The target is HNH endonuclease.

Target sequence: MNLTQASVREILHYNPVSGDFYWKPRAKHLFADNRAALTWNKKYPGKKAGSPDNKGYLRINIGGKKFKSHRLAWLYMHGYWPDVIDHINGVKDDNRISNLRSVSFKENMKNMPLKSSSSTGVTGVEARKEHGFYVASLTVDGKRKYLGSFKLLDDAKQARKEANSLYGFHENHGRSQ

Starting binder: MSDIEFYLKIFRGEAKKMSPEERKLTSEALKQEFKEENSDAPLFKEFEKEVDEILKKYEEKDQ

The predicted pose of the binder on its target:
């Protein structure tokens, strides 16, 4: 199953304040037959989803695949898959959205040095070595905007350069766009 | 289970375990998600009323 924000929200309810997921009723097309659908939909909707793995992370089984709950929470709230998620308080099953942080850029703001903190040496472009791509992002009005993931570093740099020009000109035009 | 019954069952179960601030924030998030999933304004008003009645019950207990 290829999960998007929309497909996750169709099958699960997430409470960002508690960090809990609950099963929703499932459409019949997700089952081999109507009997399976009726049986499942009588048992699971409204129950908490997820169980701990051997390391203490919660996982939810969707379509025979196990997904980390904190990664699903990020997709649910932000609309894209994260690279690495950190639990701010160190509690691996505390998946409140306020306790989840993308491990990509926040450290620069805390320490105020940008030039030595990037794995690529380029502000707003971070390498995702485990996945073989680069992520470009830009902060506008205090909010981080995802610009895309790129297989080539030069493509990520170009996306950042174009975004700097676009958002800078937009802001300079008085936001009347 | 109807969409209203589903969300109310969840909220009732959560509300008894939450602080007043958590209940308020949860109710706001829940109403927003219901509105996004259901474009029927009368249905949303009914849901909003039911959630608010649950909140009022706990406000009376919290003193």
């Amino acid at each position: 199953m290829n999960l998007t924000q929309a497909s996750v929200r169709e099958i699960l309810h997430y409470n960002p304040v508690s960090g809990d997921f609950y099963w929703k009723p499932r459409a019949k097309h997700l089952f081999a037959d109507n009997r399976a659908a009726l049986t499942w939909n009588k048992k699971y909707p409204g129950k908490k989803a997820g169980s701990p793995d051997n390391k203490g992370y919660l996982r939810i089984n969707i379509g025979g695949k196990k997904f980390k709950s904190h990664r699903l929470a990020w997709l649910y709230m932000h609309g894209y898959w994260p690279d690495v998620i950190d639990h701010i308080n160190g509690v691996k099953d505390d998946n409140r959205i306020s306790n989840l942080r993308s491990v990509s850029f926040k450290e620069n703001m805390k320490n105020m040095p940008l030039k030595s903190s990037s794995s690529t040496g380029v502000t707003g472009v971070e390498a995702r070595k485990e996945h073989g791509f680069y992520v470009a992002s830009l902060t506008v009005d205090g909010k981080r905007k995802y610009l895309g993931s790129f297989k080539l570093l030069d493509d990520a740099k170009q996306a950042r350069k174009e975004a700097n020009s676009l958002y800078g000109f937009h802001e300079n035009h008085g936001r009347s766009q | 289970m109807s969409d209203i019954e589903f969300y109310l069952k969840i909220f009732r179960g959560e509300a008894k375990k939450m602080s007043p601030e958590e209940r308020k924030l949860t109710s706001e998030a829940l109403k927003q998600e219901f509105k996004e999933e259901n474009s029927d304004a009368p249905l949303f008003k009914e849901f909003e009323k039911e959630v608010d009645e649950i909140l009022k019950k706990y406000e009376e207990k919290d003193q």

All structures and outcomes here are computed predictions, with nothing measured in a laboratory.

## Variant 1

Adding p.Glu37Leu, p.Phe47Leu and p.Leu55Val to the binder should make binding far weaker, and no reliable complex is predicted. Binder Glu37, in helix 2, forms a salt bridge with target Lys24 that leucine cannot make. The other two positions lie in helix 3 without steady target contacts, so they may matter through the binder's fold.

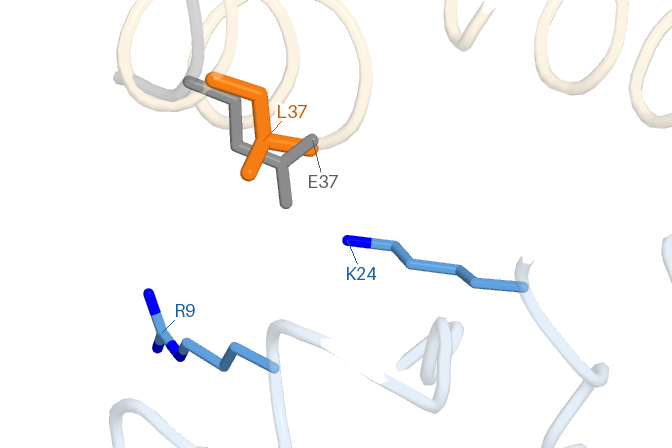
Binder swap p.Glu37Leu is overlaid on the parent pose near target Arg9 and Lys24, with the old side chain gray, the new one orange and target residues blue. These views use one predicted model apiece and draw its polar contacts as dashes; the discussion ignores those that don't recur across predictions.

## Variant 2

Our model suggests that p.Glu14Leu, p.Thr26Leu and p.Ala29Tyr together hinder recognition of the target, leaving the pose uncertain. Leucine cannot keep the hydrogen bonds from binder Glu14, in helix 1, to target Asn15, Ser18 and Tyr22. In binder helix 2, Thr26 only grazes the target, while Ala29 rests against target Pro16, where tyrosine may be too bulky.

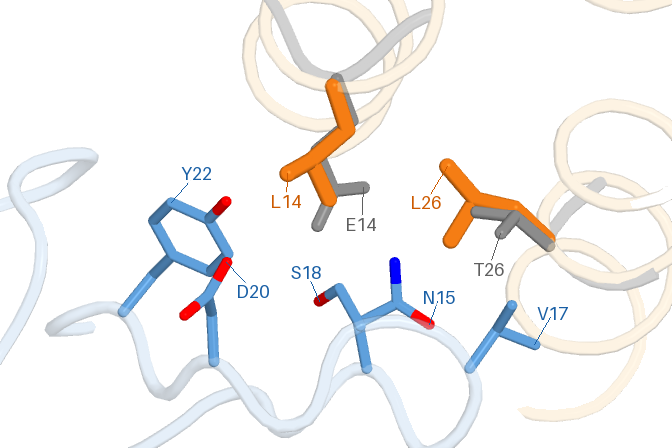
Swaps p.Glu14Leu and p.Thr26Leu near target Asn15, Val17, Ser18 and Tyr22.

## Variant 3

The p.Phe6Leu variant is predicted to bind far less strongly than the parent sequence, with no dependable pose. Binder Phe6, in helix 1, nestles against target His13, Trp23, Lys24, Pro25 and Gly46. Leucine is also hydrophobic, so this patch probably needs the size and flat face of the ring.

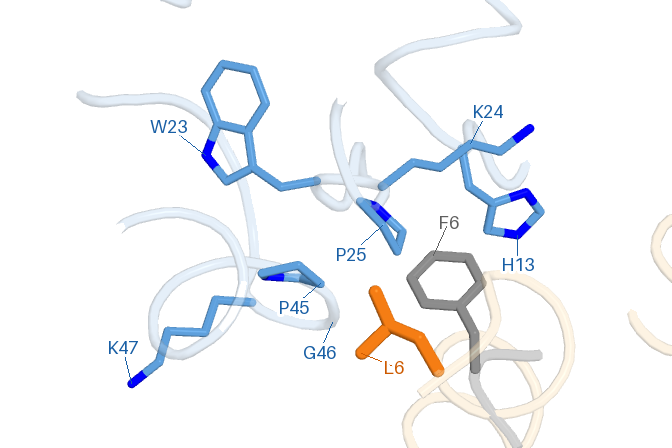
Swap p.Phe6Leu among target His13, Trp23, Lys24, Pro25 and Gly46.

## Variant 4

Under p.Glu14Ala, interaction with the target is expected to be strongly disfavoured. Alanine has neither the carboxylate to hydrogen-bond with target Asn15, Ser18 and Tyr22 nor glutamate's reach for packing. Those contacts apparently outweigh any repulsion between binder Glu14 and nearby target Asp20.

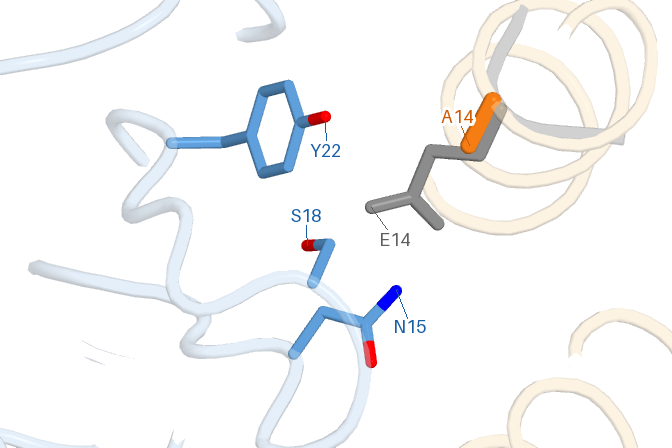
Swap p.Glu14Ala beside target Asn15, Ser18 and Tyr22.

## Variant 5

The combined p.Thr26Trp, p.Glu33Phe and p.Glu36Trp change badly hurts predicted binding. In the parent sequence, Glu33 hydrogen-bonds to target His13 and Tyr76 and pairs with target Lys24, while binder Glu36 pairs with target Arg9. Three aromatics add bulk to helix 2 and remove both charges, though no single swap can be blamed.

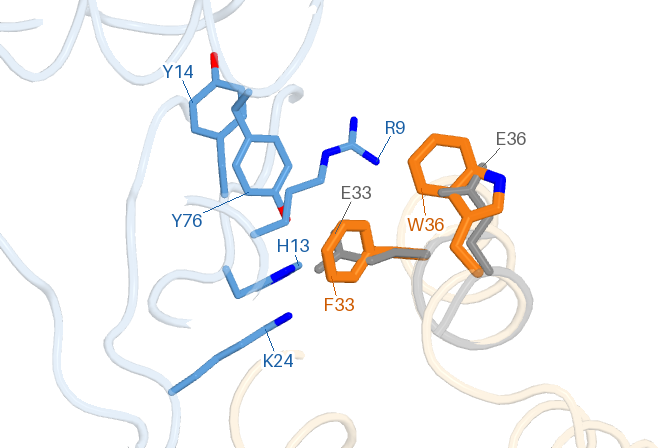
Swaps p.Glu33Phe and p.Glu36Trp near target Arg9, His13, Lys24 and Tyr76.

## Variant 6

Introducing p.Glu14Arg, p.Glu36Phe and p.Glu37Arg should weaken binding greatly. The binder gives up its hydrogen-bonding carboxylate at position 14 and two acids that pair with target Arg9 and Lys24. Binder Arg37 may also repel that lysine, but there is no trustworthy pose to check.

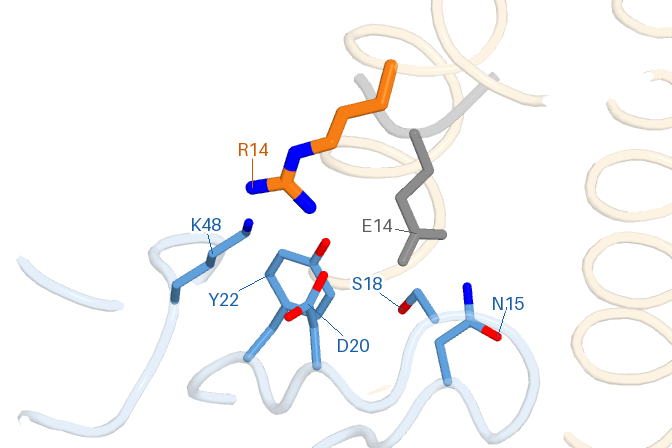
Swap p.Glu14Arg near target Asn15, Ser18, Asp20 and Tyr22.

## Variant 7

Our model suggests that p.Tyr7Thr, p.Glu22Lys and p.Leu25Gly severely hinder recognition. Binder Tyr7 lies against target His13 and hydrogen-bonds to target Lys24, a span probably beyond threonine. Binder Glu22 and, marginally, Leu25 touch target Val17, and glycine could also destabilize helix 2.

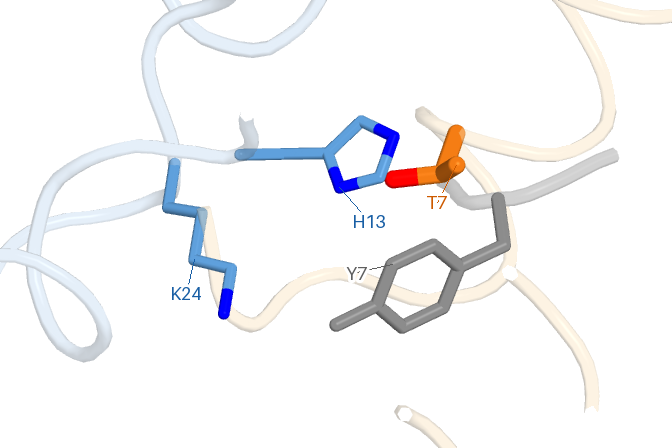
Swap p.Tyr7Thr beside target His13 and Lys24.

## Variant 8

The p.Leu30Ile variant is predicted to bind more strongly than the parent sequence, and replaces it. Either side chain at this helix 2 position only brushes target His13, but binder Thr26 gains a hydrogen bond to target Asn15. Isoleucine's different branching may help indirectly by adjusting how the helix sits.

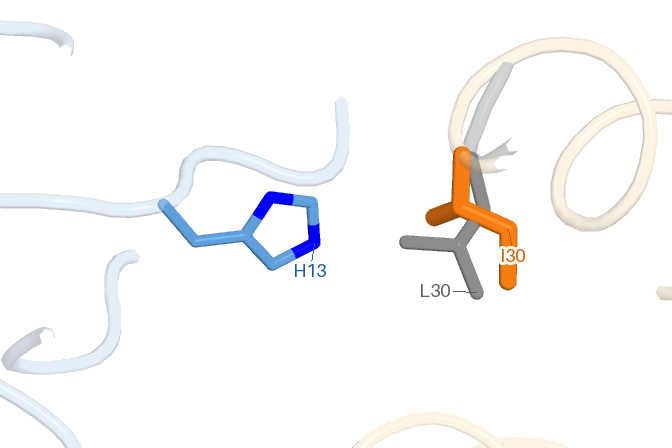
Swap p.Leu30Ile beside target His13.

## Variant 9

With p.Glu33Arg, interaction should be strongly disfavoured, and no reliable pose emerges. The swap removes the carboxylate that engages target His13, Tyr76 and Lys24. A longer, positive side chain probably suits neither those hydrogen bonds nor the neighbouring lysine.

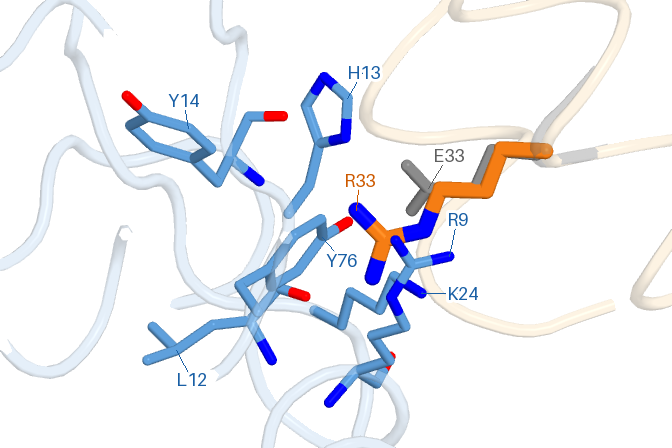
Swap p.Glu33Arg near target Arg9, His13, Lys24 and Tyr76.

## Variant 10

The p.Glu33Lys change sharply hurts modelled binding. Lysine is slimmer than arginine, but it also reverses the charge near target Lys24 and cannot accept hydrogen bonds from target His13 or Tyr76. Together, the two results suggest a preference for an acidic acceptor here.

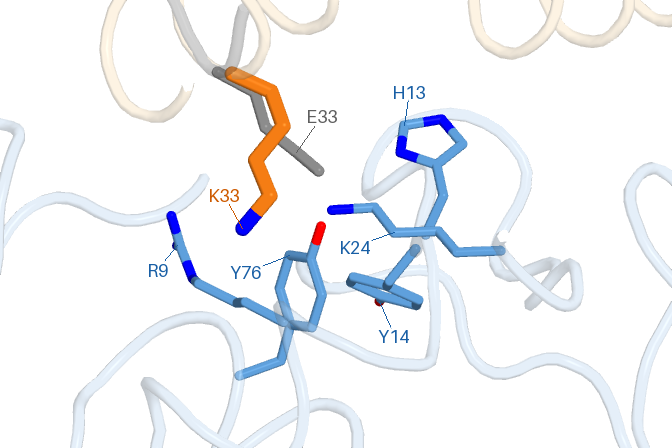
Swap p.Glu33Lys near target His13, Lys24 and Tyr76.

## Variant 11

Adding p.Met1Arg, p.Tyr7Phe and p.Glu33Tyr should make binding much weaker. Binder Met1 only skims target Pro25 and Pro45, so the other swaps are likelier causes. Position 7 loses the hydroxyl available to bond with target Lys24, and position 33 again loses its carboxylate.

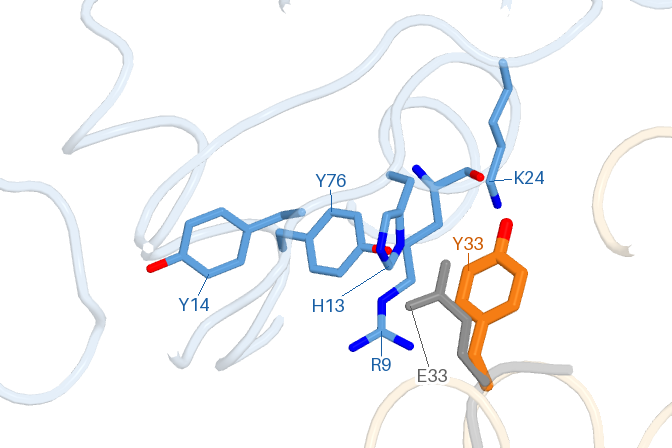
Swap p.Glu33Tyr near target His13, Lys24 and Tyr76.

## Variant 12

Our model suggests that p.Glu14Lys with p.Glu22Gln greatly impairs recognition. Glutamine roughly preserves the shape that meets target Val17, which points to binder Lys14 as the probable cause. Any attraction to target Asp20 seems unable to replace glutamate's hydrogen bonds.

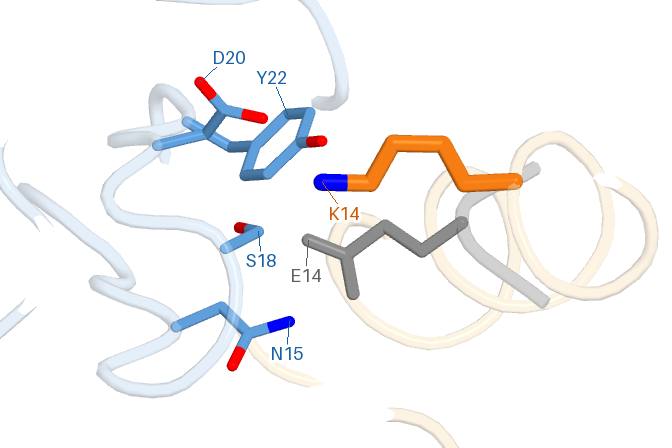
Swap p.Glu14Lys near target Asn15, Ser18, Asp20 and Tyr22.

## Variant 13

The p.Ile10Gln variant is predicted to bind less strongly than the parent sequence. Binder Ile10, in helix 1, sits against target Tyr22 and Gly46. With glutamine the binder adopts a different pose, where the new residue hydrogen-bonds to target Asn15 and touches target Val17. That apparently fails to repay the lost nonpolar packing.

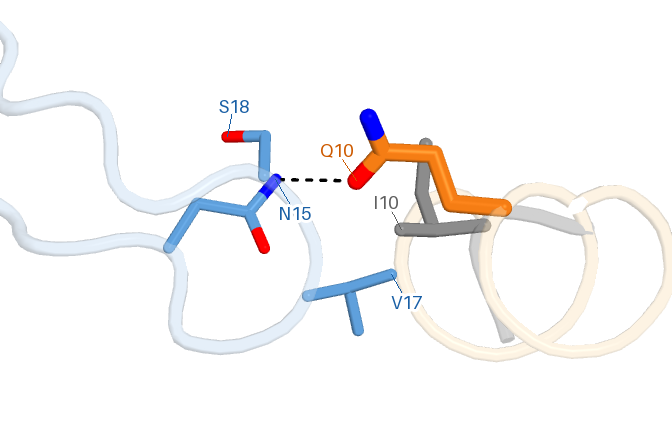
Swap p.Ile10Gln near target Asn15, Val17 and Ser18.

## Variant 14

Under p.Ile10His, interaction is expected to be heavily disfavoured, with no credible pose. A rigid, polar ring probably fits poorly where isoleucine meets target Tyr22 and Gly46. Like glutamine, it argues for an aliphatic side chain here.

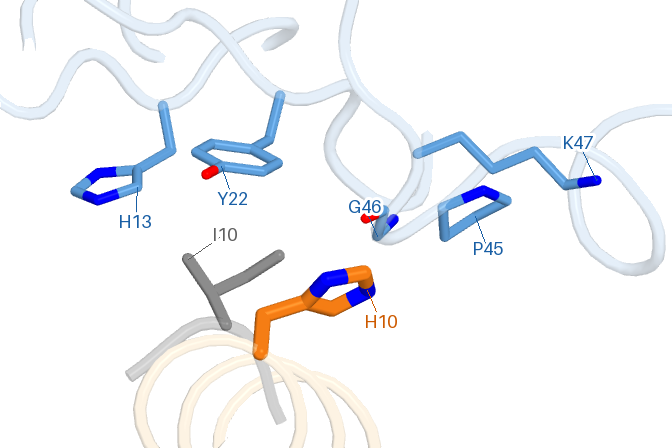
Swap p.Ile10His near target His13, Tyr22 and Gly46.

## Variant 15

The paired p.Met18Gly and p.Glu37Leu change helps predicted binding and is carried forward. Binder loop position 18 gives up faint contacts with target Asn15 and Ser18, and position 37 loses its salt bridge to target Lys24. Binder Leu25 now settles against target Val17, while binder Glu14 stops packing against target Asn15.

These contacts do not clearly explain the gain. The salt bridge does look dispensable, which shifts suspicion in variant 1 toward the helix 3 swaps.

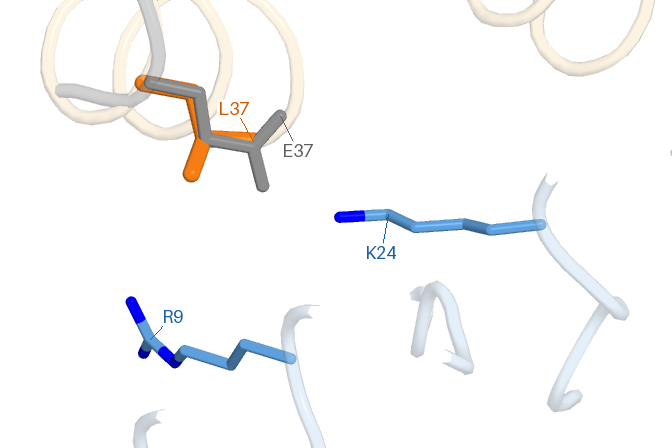
Swap p.Glu37Leu near target Arg9 and Lys24.

## Variant 16

Introducing p.Lys9Ala, p.Ile10Val and p.Glu22Pro should leave binding far weaker. The first two swaps shorten side chains that touch target Gly46 and, for position 10, target Tyr22. Proline lacks a backbone amide hydrogen and may distort binder helix 2 beside target Val17. This variant cannot separate those effects.

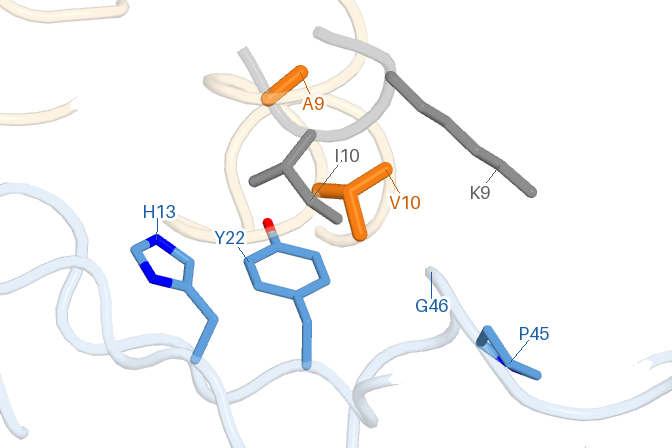
Swaps p.Ile10Val and p.Lys9Ala near target Tyr22, Pro45 and Gly46.

## Variant 17

Our model suggests that p.Gly18Met, p.Leu25Glu and p.Ala29Val enhance recognition, and all three enter the parent sequence. Restored binder Met18 lightly touches the target loop, and binder Glu14 regains its packing against target Asn15. Binder Glu25 meets target Val17 more loosely than leucine does. Binder Val29 keeps the contact with target Pro16 and may cover it better, though the credit belongs to the set.

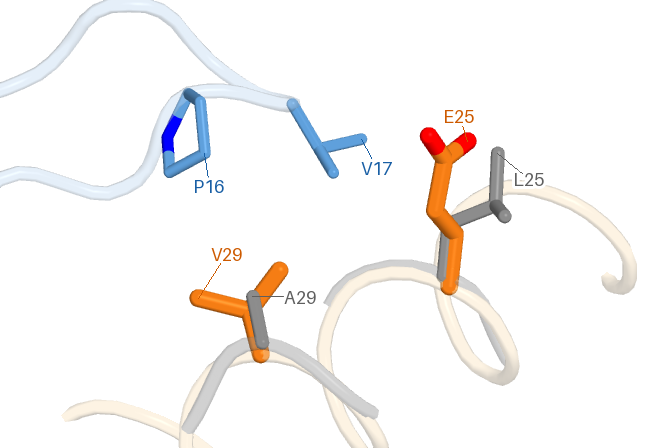
Swaps p.Ala29Val and p.Leu25Glu beside target Pro16 and Val17.

## Variant 18

The variant with p.Ile10Val, p.Glu22Gln and p.Phe44Leu is predicted to bind more strongly than the parent sequence, and is kept. Binder Val10 retains target Tyr22 but loses Gly46, and binder Gln22 still meets target Val17. Position 44, in helix 3, has no steady target contact either way, and binder Glu33 loses its salt bridge to target Lys24.

The contacts leave the gain unexplained. Since valine is tolerated here, p.Lys9Ala or p.Glu22Pro is the likelier problem in variant 16.

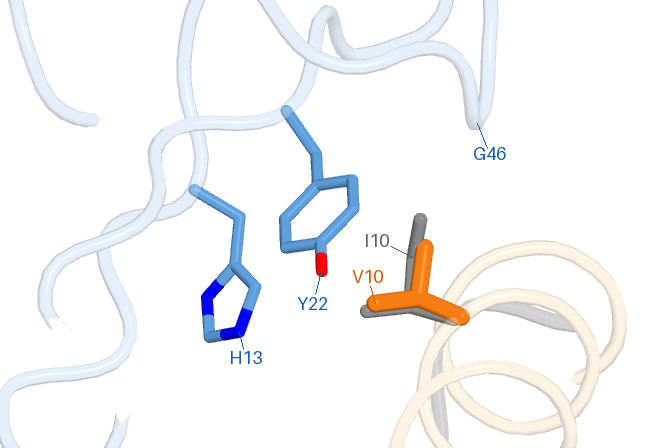
Swap p.Ile10Val near target His13, Tyr22 and Gly46.

## Variant 19

With p.Asn38Ser, p.Lys49Arg and p.Leu55Val, interaction should be disfavoured, so the parent sequence stays. None of these loop and helix 3 positions steadily contacts the target before or after. The contacts offer no explanation, although an effect on the binder's fold is possible.

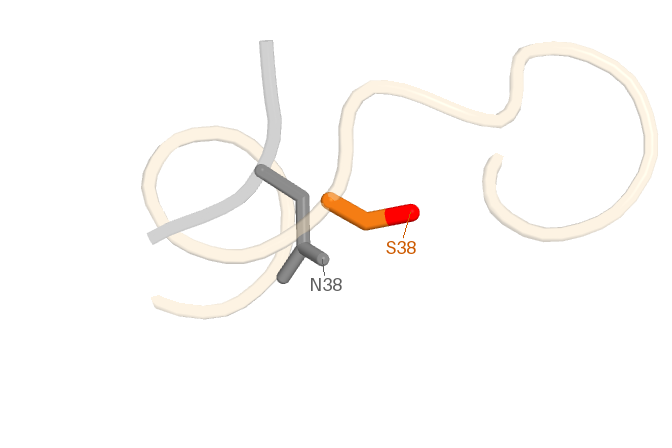
Swap p.Asn38Ser, with no target residue close enough to draw.

## What the target wants

The best design is variant 18, predicted to bind far better than the start through a confidently modelled interface. It carries p.Ile10Val, p.Glu22Gln, p.Leu25Glu, p.Ala29Val, p.Leu30Ile, p.Glu37Leu and p.Phe44Leu.

Final binder: MSDIEFYLKVFRGEAKKMSPEQRKETSEVIKQEFKELNSDAPLLKEFEKEVDEILKKYEEKDQ

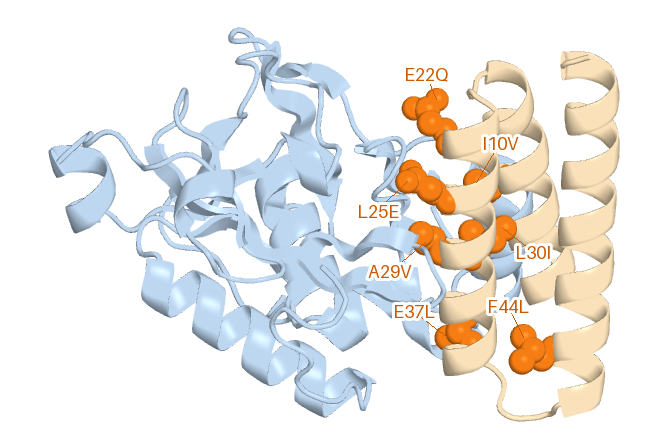
The whole final complex, with the target pale blue, the binder pale orange and side chains that differ from the start as orange spheres.

On binder helix 1, the predictions favour aromatic Phe6 against the patch around target Trp23, isoleucine or valine at position 10 against target Tyr22, and Glu14 bonding to target Asn15, Ser18 and Tyr22. On helix 2, they favour Glu33, whose hydrogen bonds to target His13 and Tyr76 persist even without its salt bridge, and Ile30, which seems to help binder Thr26 reach target Asn15.

With less certainty, because the swaps come in groups, they favour binder Tyr7 against target His13 and Lys24, an acid at position 36 for target Arg9, a small nonpolar residue at 29 for target Pro16, and glutamate or glutamine at 22 for target Val17.

They argue against shrinking binder Phe6, placing polar residues at position 10, replacing Glu14 or putting a positive charge at 33. Glycine or proline within helix 2 also warrants caution, as do swaps in helix 3, where a lack of target contact does not guarantee a harmless change.